Designing a helical binder for a poplar glutaredoxin

The target is a glutaredoxin domain-containing protein from Populus.

Target sequence: MDVVNAMIQEKPVVIFTKSSCCMSHSIESLIRGFGANPTIYQLDQLPNGHQIERALVQLGFRQSVPVVFVGQKLVGNERQVMSLHVKNQLVPLLIQAAENDKSNRSEPLNATSYPDRITLFANY

Starting binder: SNIYFMLFMLALKAFVDLAVEMGFSPKKAEKLAEKLFNKFINKFKEAAKIKDPKEQEKRYEELLKEVNKAWEELIEEVKKEVAQ

Structure prediction before any mutation:
């Protein structure tokens, strides 16, 4: 039984991260800005963090955080998440994952929750 | 779209949010984020001018690593001030 697979079950968004990784904090902020509530695993704060990190490498991840799962499917790191976002594909994936959640207790996501500060700087 | 610049801007927002959560006033946190912005903004503008896509991507990845290091150093500074 794969430890990563167990950790992502029944969670619409999962982010494996480390407390010192600014790109992980950046992606968390983006996803929360869309109204999603990601489950965060800070690998440097977990006693089995090295085991989890090795399992992520075996799944084809390239040994860097963040590692983002949406709807139990690997999206990738910050670059893959941002690529989906600029293609207008990220928010639909977040909505689909929230709708497929068996708990169905989450409030609907609001696509207009995108942070204005990011929009302000998008022209650089 | 320039995802690397967007990631840089997100890092600034994430820094402010974390520093405030740790105990900084919003104004102090924003002032430190401005230091990060000023340190890197011209480097990102110059990277945007690189014509070879592979060279540009390599430069952007290098810049994001530098941002992460500077970001971590500023978080350590926040930790020290809050502990006092």
């Amino acid at each position: 039984m794969d430890v990563v697979n167990a950790m992502i079950q029944e969670k619409p968004v999962v982010i494996f991260t480390k407390s010192s990784c600014c790109m992980s904090h950046s992606i968390e902020s983006l996803i929360r800005g869309f109204g999603a509530n990601p489950t965060i695993y800070q690998l440097d704060q977990l006693p089995n963090g090295h085991q989890i990190e090795r399992a992520l490498v075996q799944l084809g991840f390239r040994q860097s955080v963040p590692v983002v799962f949406v709807g139990q499917k690997l999206v990738g790191n910050e670059r893959q998440v941002m690529s989906l976002h600029v293609k207008n594909q990220l928010v639909p994936l977040l909505i689909q994952a929230a709708e497929n959640d068996k708990s169905n207790r989450s409030e609907p996501l609001n696509a207009t929750s995108y942070p204005d500060r990011i929009t302000l700087f998008a022209n650089y | 779209s320039n995802i690397y610049f967007m990631l840089f801007m997100l890092a600034l927002k994430a820094f402010v949010d974390l520093a405030v959560e740790m105990g900084f006033s919003p104004k102090k946190a924003e002032k430190l984020a401005e230091k990060l912005f000023n340190k890197f903004i011209n480097k990102f503008k110059e990277a945007a001018k690189i014509k070879d896509p592979k060279e540009q991507e390599k430069r952007y990845e290098e810049l994001l690593k530098e941002v992460n290091k500077a970001w971590e150093e500023l978080i350590e500074e926040v930790k020290k001030e809050v502990a006092q």

The site comprises the target's loop residues Ser20 and Cys21 and helical surfaces spanning Cys22 to Leu30 and Glu78 to Val86. The binder meets it with helices 1 and 3. All structures and binding effects here are computed, not measured. Each variant is built on and compared with the incumbent, the best design so far.

In which direction does L10F shift predicted affinity?

Result: Neither; it is about unchanged. In helix 1, the binder's Leu10 rests against the target's Ser26, Leu30 and Met82. Phenylalanine trades Met82 for Ser29, apparently an even exchange.

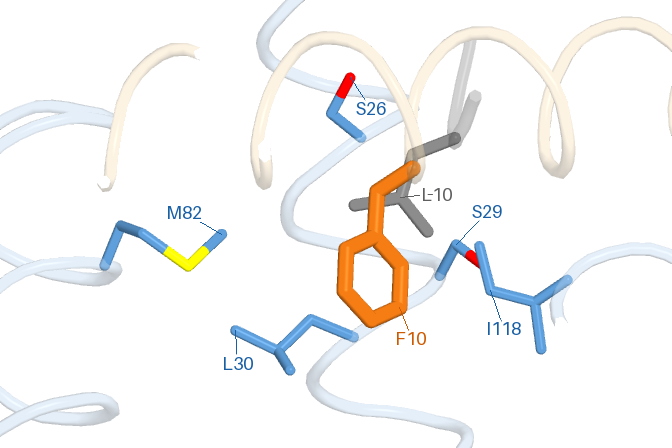
L10F near target Ser26, Ser29, Leu30 and Met82, with the old side chain gray, the new orange and target residues blue. Throughout, dashed lines are the polar contacts of just the one model drawn; the text goes by what most predictions agree on, which may be fewer bonds.

How does L7R fare against the incumbent?

Result: It fares worse in the prediction. Binder Leu7 nestles among target Met23, Glu78 and Met82. With arginine the binder docks differently, only grazing target Asn123 and Tyr124. A charge probably suits the methionine patch poorly.

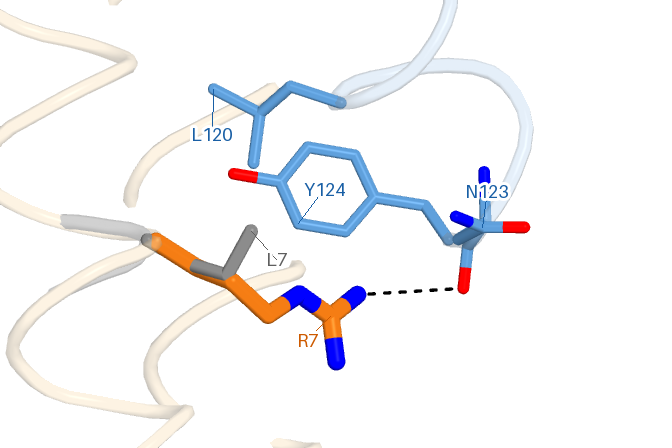
L7R with target Leu120, Asn123 and Tyr124.

Suppose the budget covers only improvements. Does L10Y qualify?

Result: It qualifies; predicted binding rises, and this becomes the incumbent. Tyrosine meets the same target residues as phenylalanine, but hydrogen bonds appear from binder Leu7's backbone to target Ser26 and binder Glu72 to target Ser20. The gain may come from better overall seating.

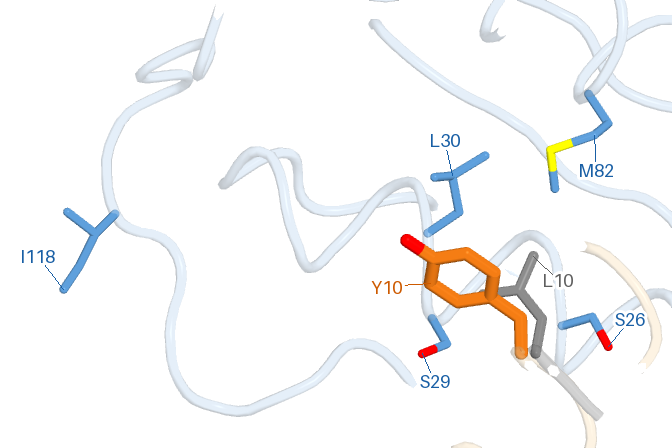
L10Y with target Ser26, Ser29, Leu30 and Met82.

Do I3Y, A14L, L18E and E61P together help, or are they a liability?

Result: They are a predicted liability. Binder Ile3 gives up target Arg79, Met82 and Val86, positions 14 and 18 leave His25, and proline removes Glu61's salt bridge to Arg79. The binder relocates toward target Asp116, Arg117 and Tyr124. No single substitution can be blamed.

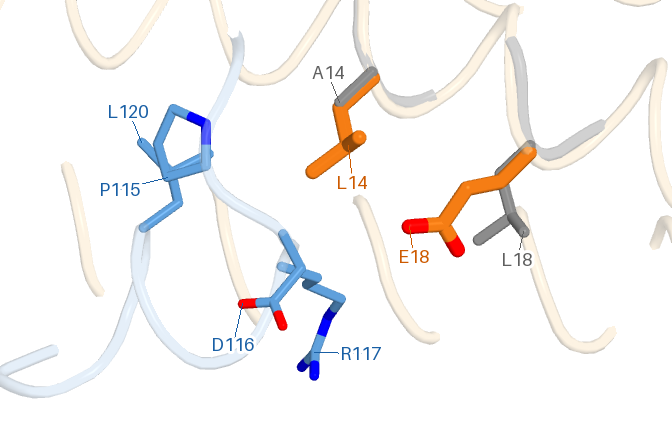
A14L and L18E with target Asp116 and Arg117.

Which way do I3H and K13I move affinity?

Result: Sharply downward, by prediction. No reliable placement emerges. Binder Lys13 only brushed target Ser29, whereas Ile3 covered nonpolar Met82 and Val86, so the more polar histidine is a plausible but unproven cause.

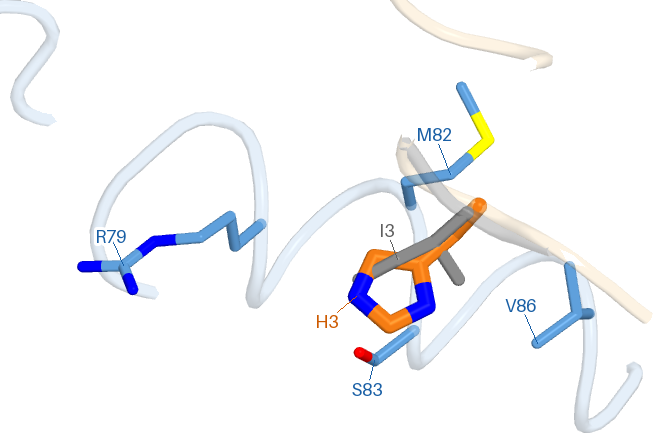
I3H overlaid on the earlier pose, with target Arg79, Met82 and Val86.

How does A14T compare with the incumbent?

Result: It is predicted to fare far worse. Threonine adds target Ser26 to alanine's His25 contact, and binder Lys13 bonds to Ser29. However, the hydrogen bonds gained with Tyr10 vanish, as does binder Leu64's contact with target Met23. The branched side chain may unsettle this particular arrangement.

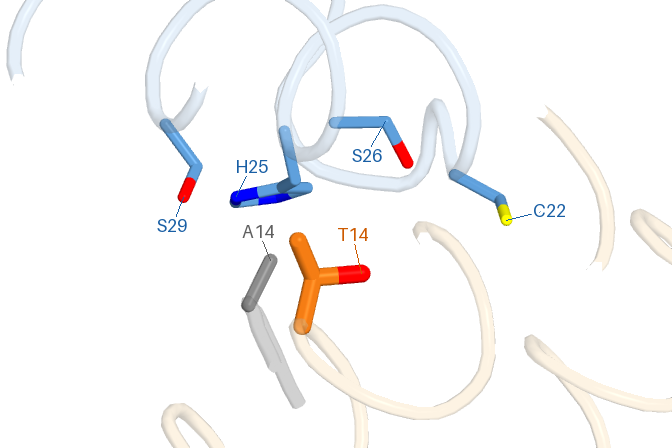
A14T with target His25, Ser26 and Ser29.

Do Y10N and E72L earn a place in the budget?

Result: They don't; predicted binding is flat. In an altered pose, binder position 10 exchanges target Ser26, Ser29 and Leu30 for a hydrogen bond to His85, and position 72 loses Ser20. The tie therefore says little about the original site.

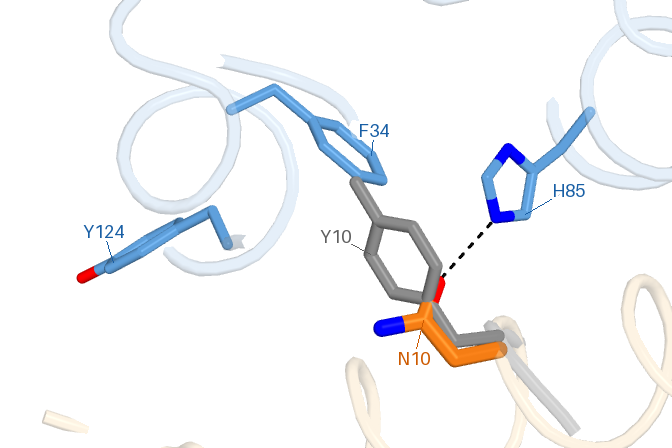
Y10N with target Phe34, His85 and Tyr124.

Are M6L, Y10L, N68Q and A70D a help or a hindrance?

Result: They improve predicted binding, and all carry forward. Binder Leu6 keeps target Met82 but drops Val86, Leu10 trades Ser29 for Met82, and position 70 stays off the interface. In helix 3, Asn68 bonded to the backbone of target Cys22; the longer glutamine also bonds to Ser20's backbone and touches Cys21. That reach may help, though its effect is not isolated.

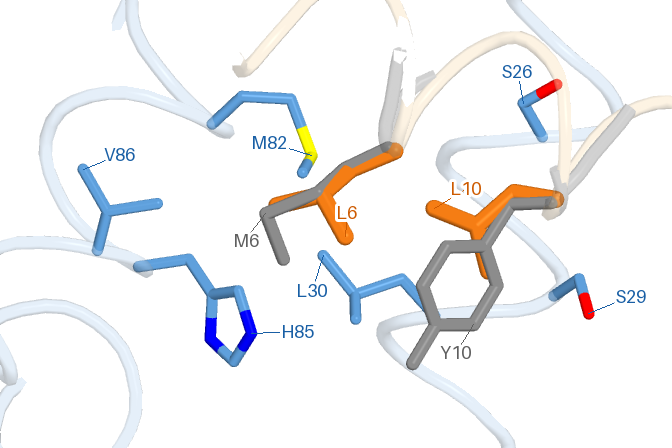
Y10L and M6L with target Ser26, Leu30 and Met82.

Predict how K13L shifts affinity.

Result: Downward; a large drop is expected. Binder Lys13 skimmed target Ser29, while leucine meets Arg117 and Phe121, and binder Asp17 pairs with Arg117. Greasiness here may favor a competing surface.

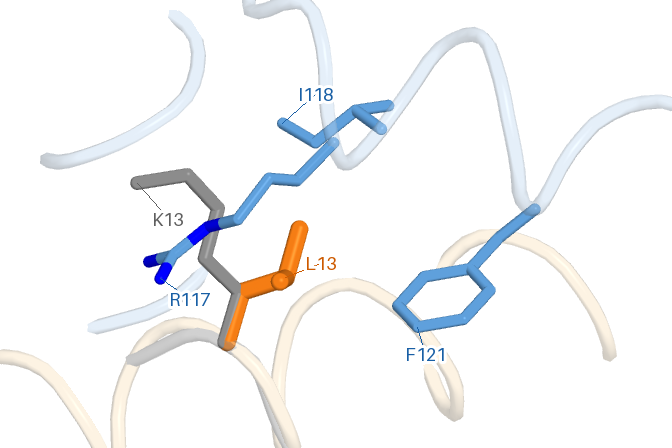
K13L with target Arg117, Ile118 and Phe121.

How does the L7Y variant fare?

Result: Far worse, as modelled. Tyrosine hydrogen-bonds to the backbone of target Glu78 and Arg79 but loses leucine's Met23 contact and Ser26 bond. Binder Ile3, Leu10 and Gln68 also lose contacts, suggesting that the ring is too bulky.

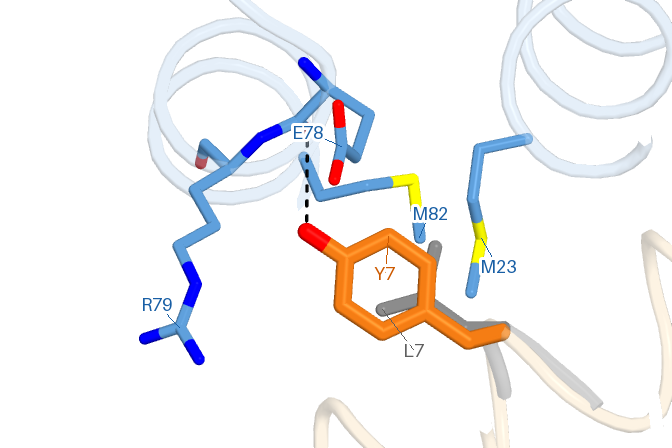
L7Y with target Met23, Glu78, Arg79 and Met82.

Are L6N and K13H worth funding?

Result: No; predicted binding falls steeply. Binder Asn6 still meets target Met82, but a polar amide is probably a poor partner for it. His13 loses the faint Ser29 contact, and links to target Ser20, Met23 and Ser26 disappear elsewhere.

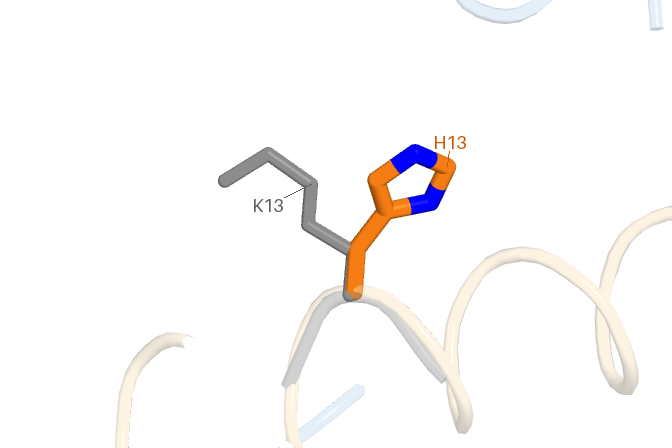
K13H, with no target residue close enough to draw.

Do L7A, E57S, E61K and Q68F improve binding or harm it?

Result: They are a large predicted liability. The binder loses Leu7's packing, the salt bridges from Glu57 and Glu61 to target Arg79, and Gln68's backbone bonds. It settles instead by target Phe121 and Tyr124.

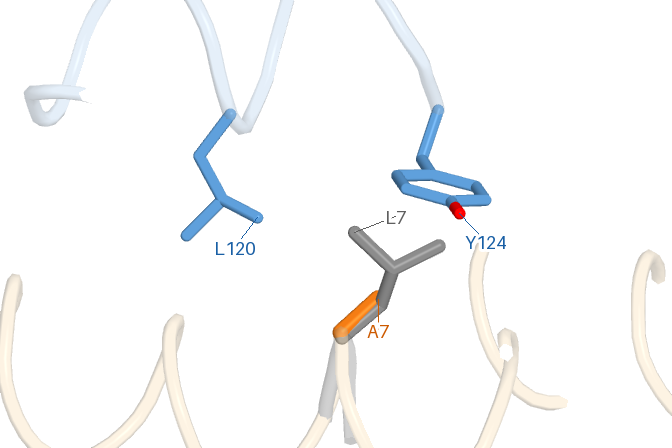
L7A with target Leu120 and Tyr124.

Where do L7E and E57W send affinity?

Result: Far downward in the model. Neither new side chain holds a lasting contact, and the binder slips, pulling Ile3 from target Arg79 and Val86. Placing a charge by methionines and losing an Arg79 salt bridge could both contribute.

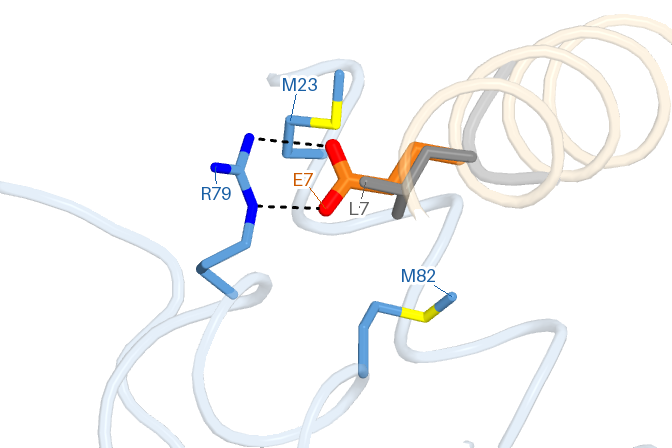
L7E with target Met23, Arg79 and Met82.

How do A14T and I75M fare together?

Result: Better, by prediction, giving a new incumbent. Binder Thr14 again adds target Ser26 to His25, while position 75 has no persistent contact before or after. Binder Leu7 gains target Arg79 and Leu18 gains His25, although backbone bonds to Ser26 and Leu10's Met82 contact go. Since A14T alone hurt earlier, Met75 or the changed background presumably matters; the contacts cannot say which.

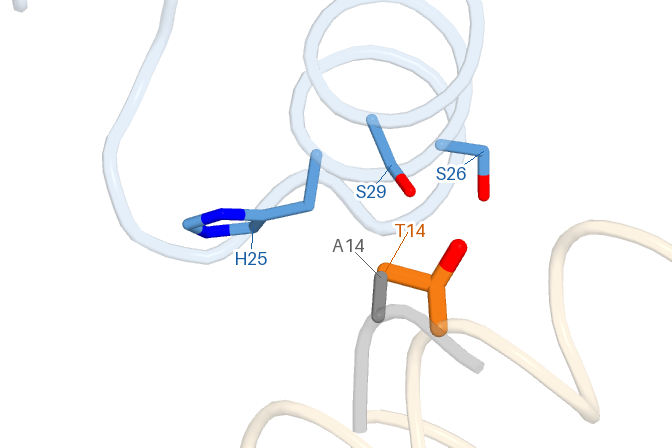
A14T with target His25, Ser26 and Ser29.

Do L7I and E61Q qualify as an improvement?

Result: They don't; computed binding drops sharply. The binder moves, with Ile7 leaving the methionine patch for target Leu120 and Gln61 forfeiting the Arg79 salt bridge. Both changes look conservative, yet one alters branching and the other removes charge.

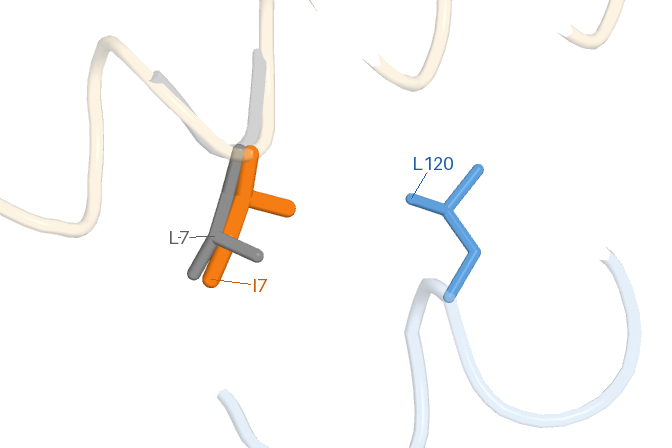
L7I with target Leu120.

Is L18T an asset or a liability?

Result: It is a large predicted liability. Binder Leu18 lies against target His25, which the shorter, more polar threonine apparently cannot reach. Binder Glu72 also loses target Ser20.

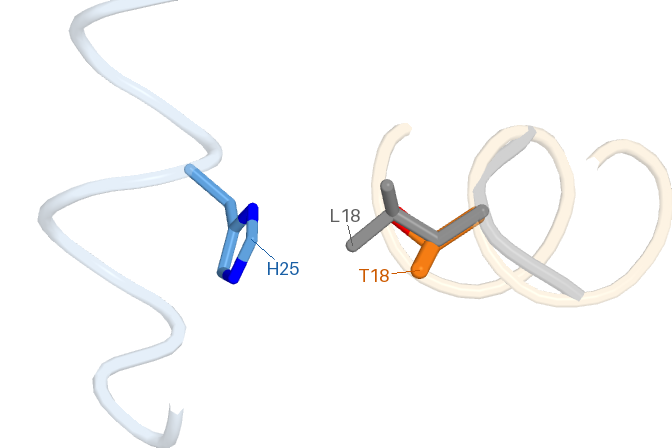
L18T with target His25.

In which direction do Y4F, L6K, L18A and E61K shift affinity?

Result: Steeply downward, the model predicts. The binder reorients: position 4 leaves target Arg79 for Tyr124, position 6 leaves Met82 for Ser29 and Leu30, and position 18 leaves His25 for Arg117. Lysine at 61 ends the salt bridge and may repel Arg79.

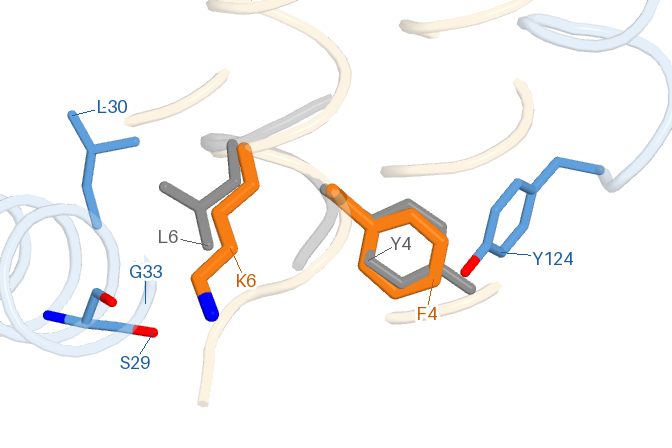
L6K and Y4F with target Ser29, Leu30 and Tyr124.

How do L6N and L10H compare with the incumbent?

Result: They are expected to fare far worse. Binder positions 6 and 10 still touch target Met82 and Ser26 respectively, and Ala11 regains its backbone bond to Ser26. The contacts do not explain the drop, though burying more polar groups may be costly.

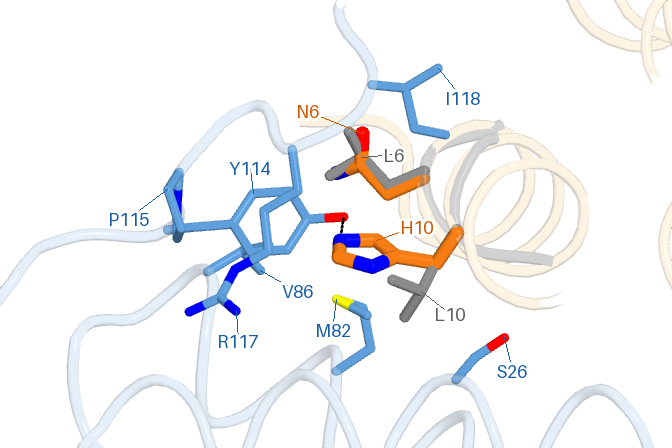
L10H and L6N with target Ser26, Met82 and Val86.

The best design carries M6L, A14T, N68Q, A70D and I75M. It has a confidently modelled interface and is predicted to bind far better than the start.

Final sequence: SNIYFLLFMLALKTFVDLAVEMGFSPKKAEKLAEKLFNKFINKFKEAAKIKDPKEQEKRYEELLKEVQKDWEELMEEVKKEVAQ

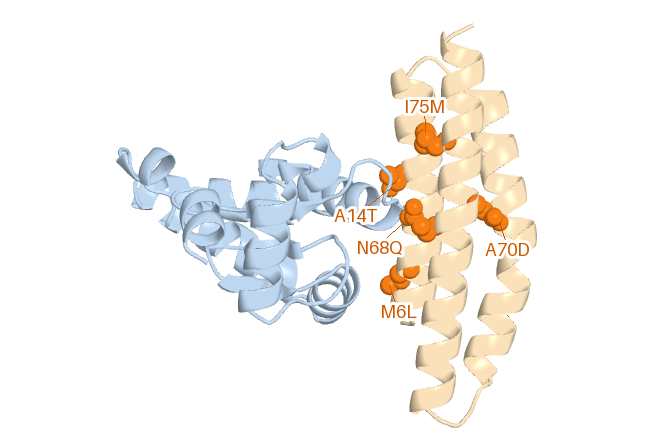
The final complex, with the target pale blue, the binder pale orange and side chains changed from the start as orange spheres.

The predictions favor a largely nonpolar face on binder helix 1: Ile3, Leu6 and Leu7 around target Met82, leucine or an aromatic such as tyrosine at 10 by Ser26, and Leu18 reaching His25. Tyr4 lies against target Arg79, and Thr14 suits His25 and Ser26 only in some contexts. On helix 3, they favor acidic Glu57 and Glu61 for target Arg79, Gln68's amide for the backbone of Ser20 and Cys22, Trp71 against Cys22 and His25, and Glu72 beside Ser20.

They disfavor charge or aromatic bulk at binder position 7, a shorter residue at 18 and leucine in place of Lys13. Polar residues at 3 or 6 and loss of the acids at 57 or 61 also look unfavorable, although these appear only alongside other substitutions.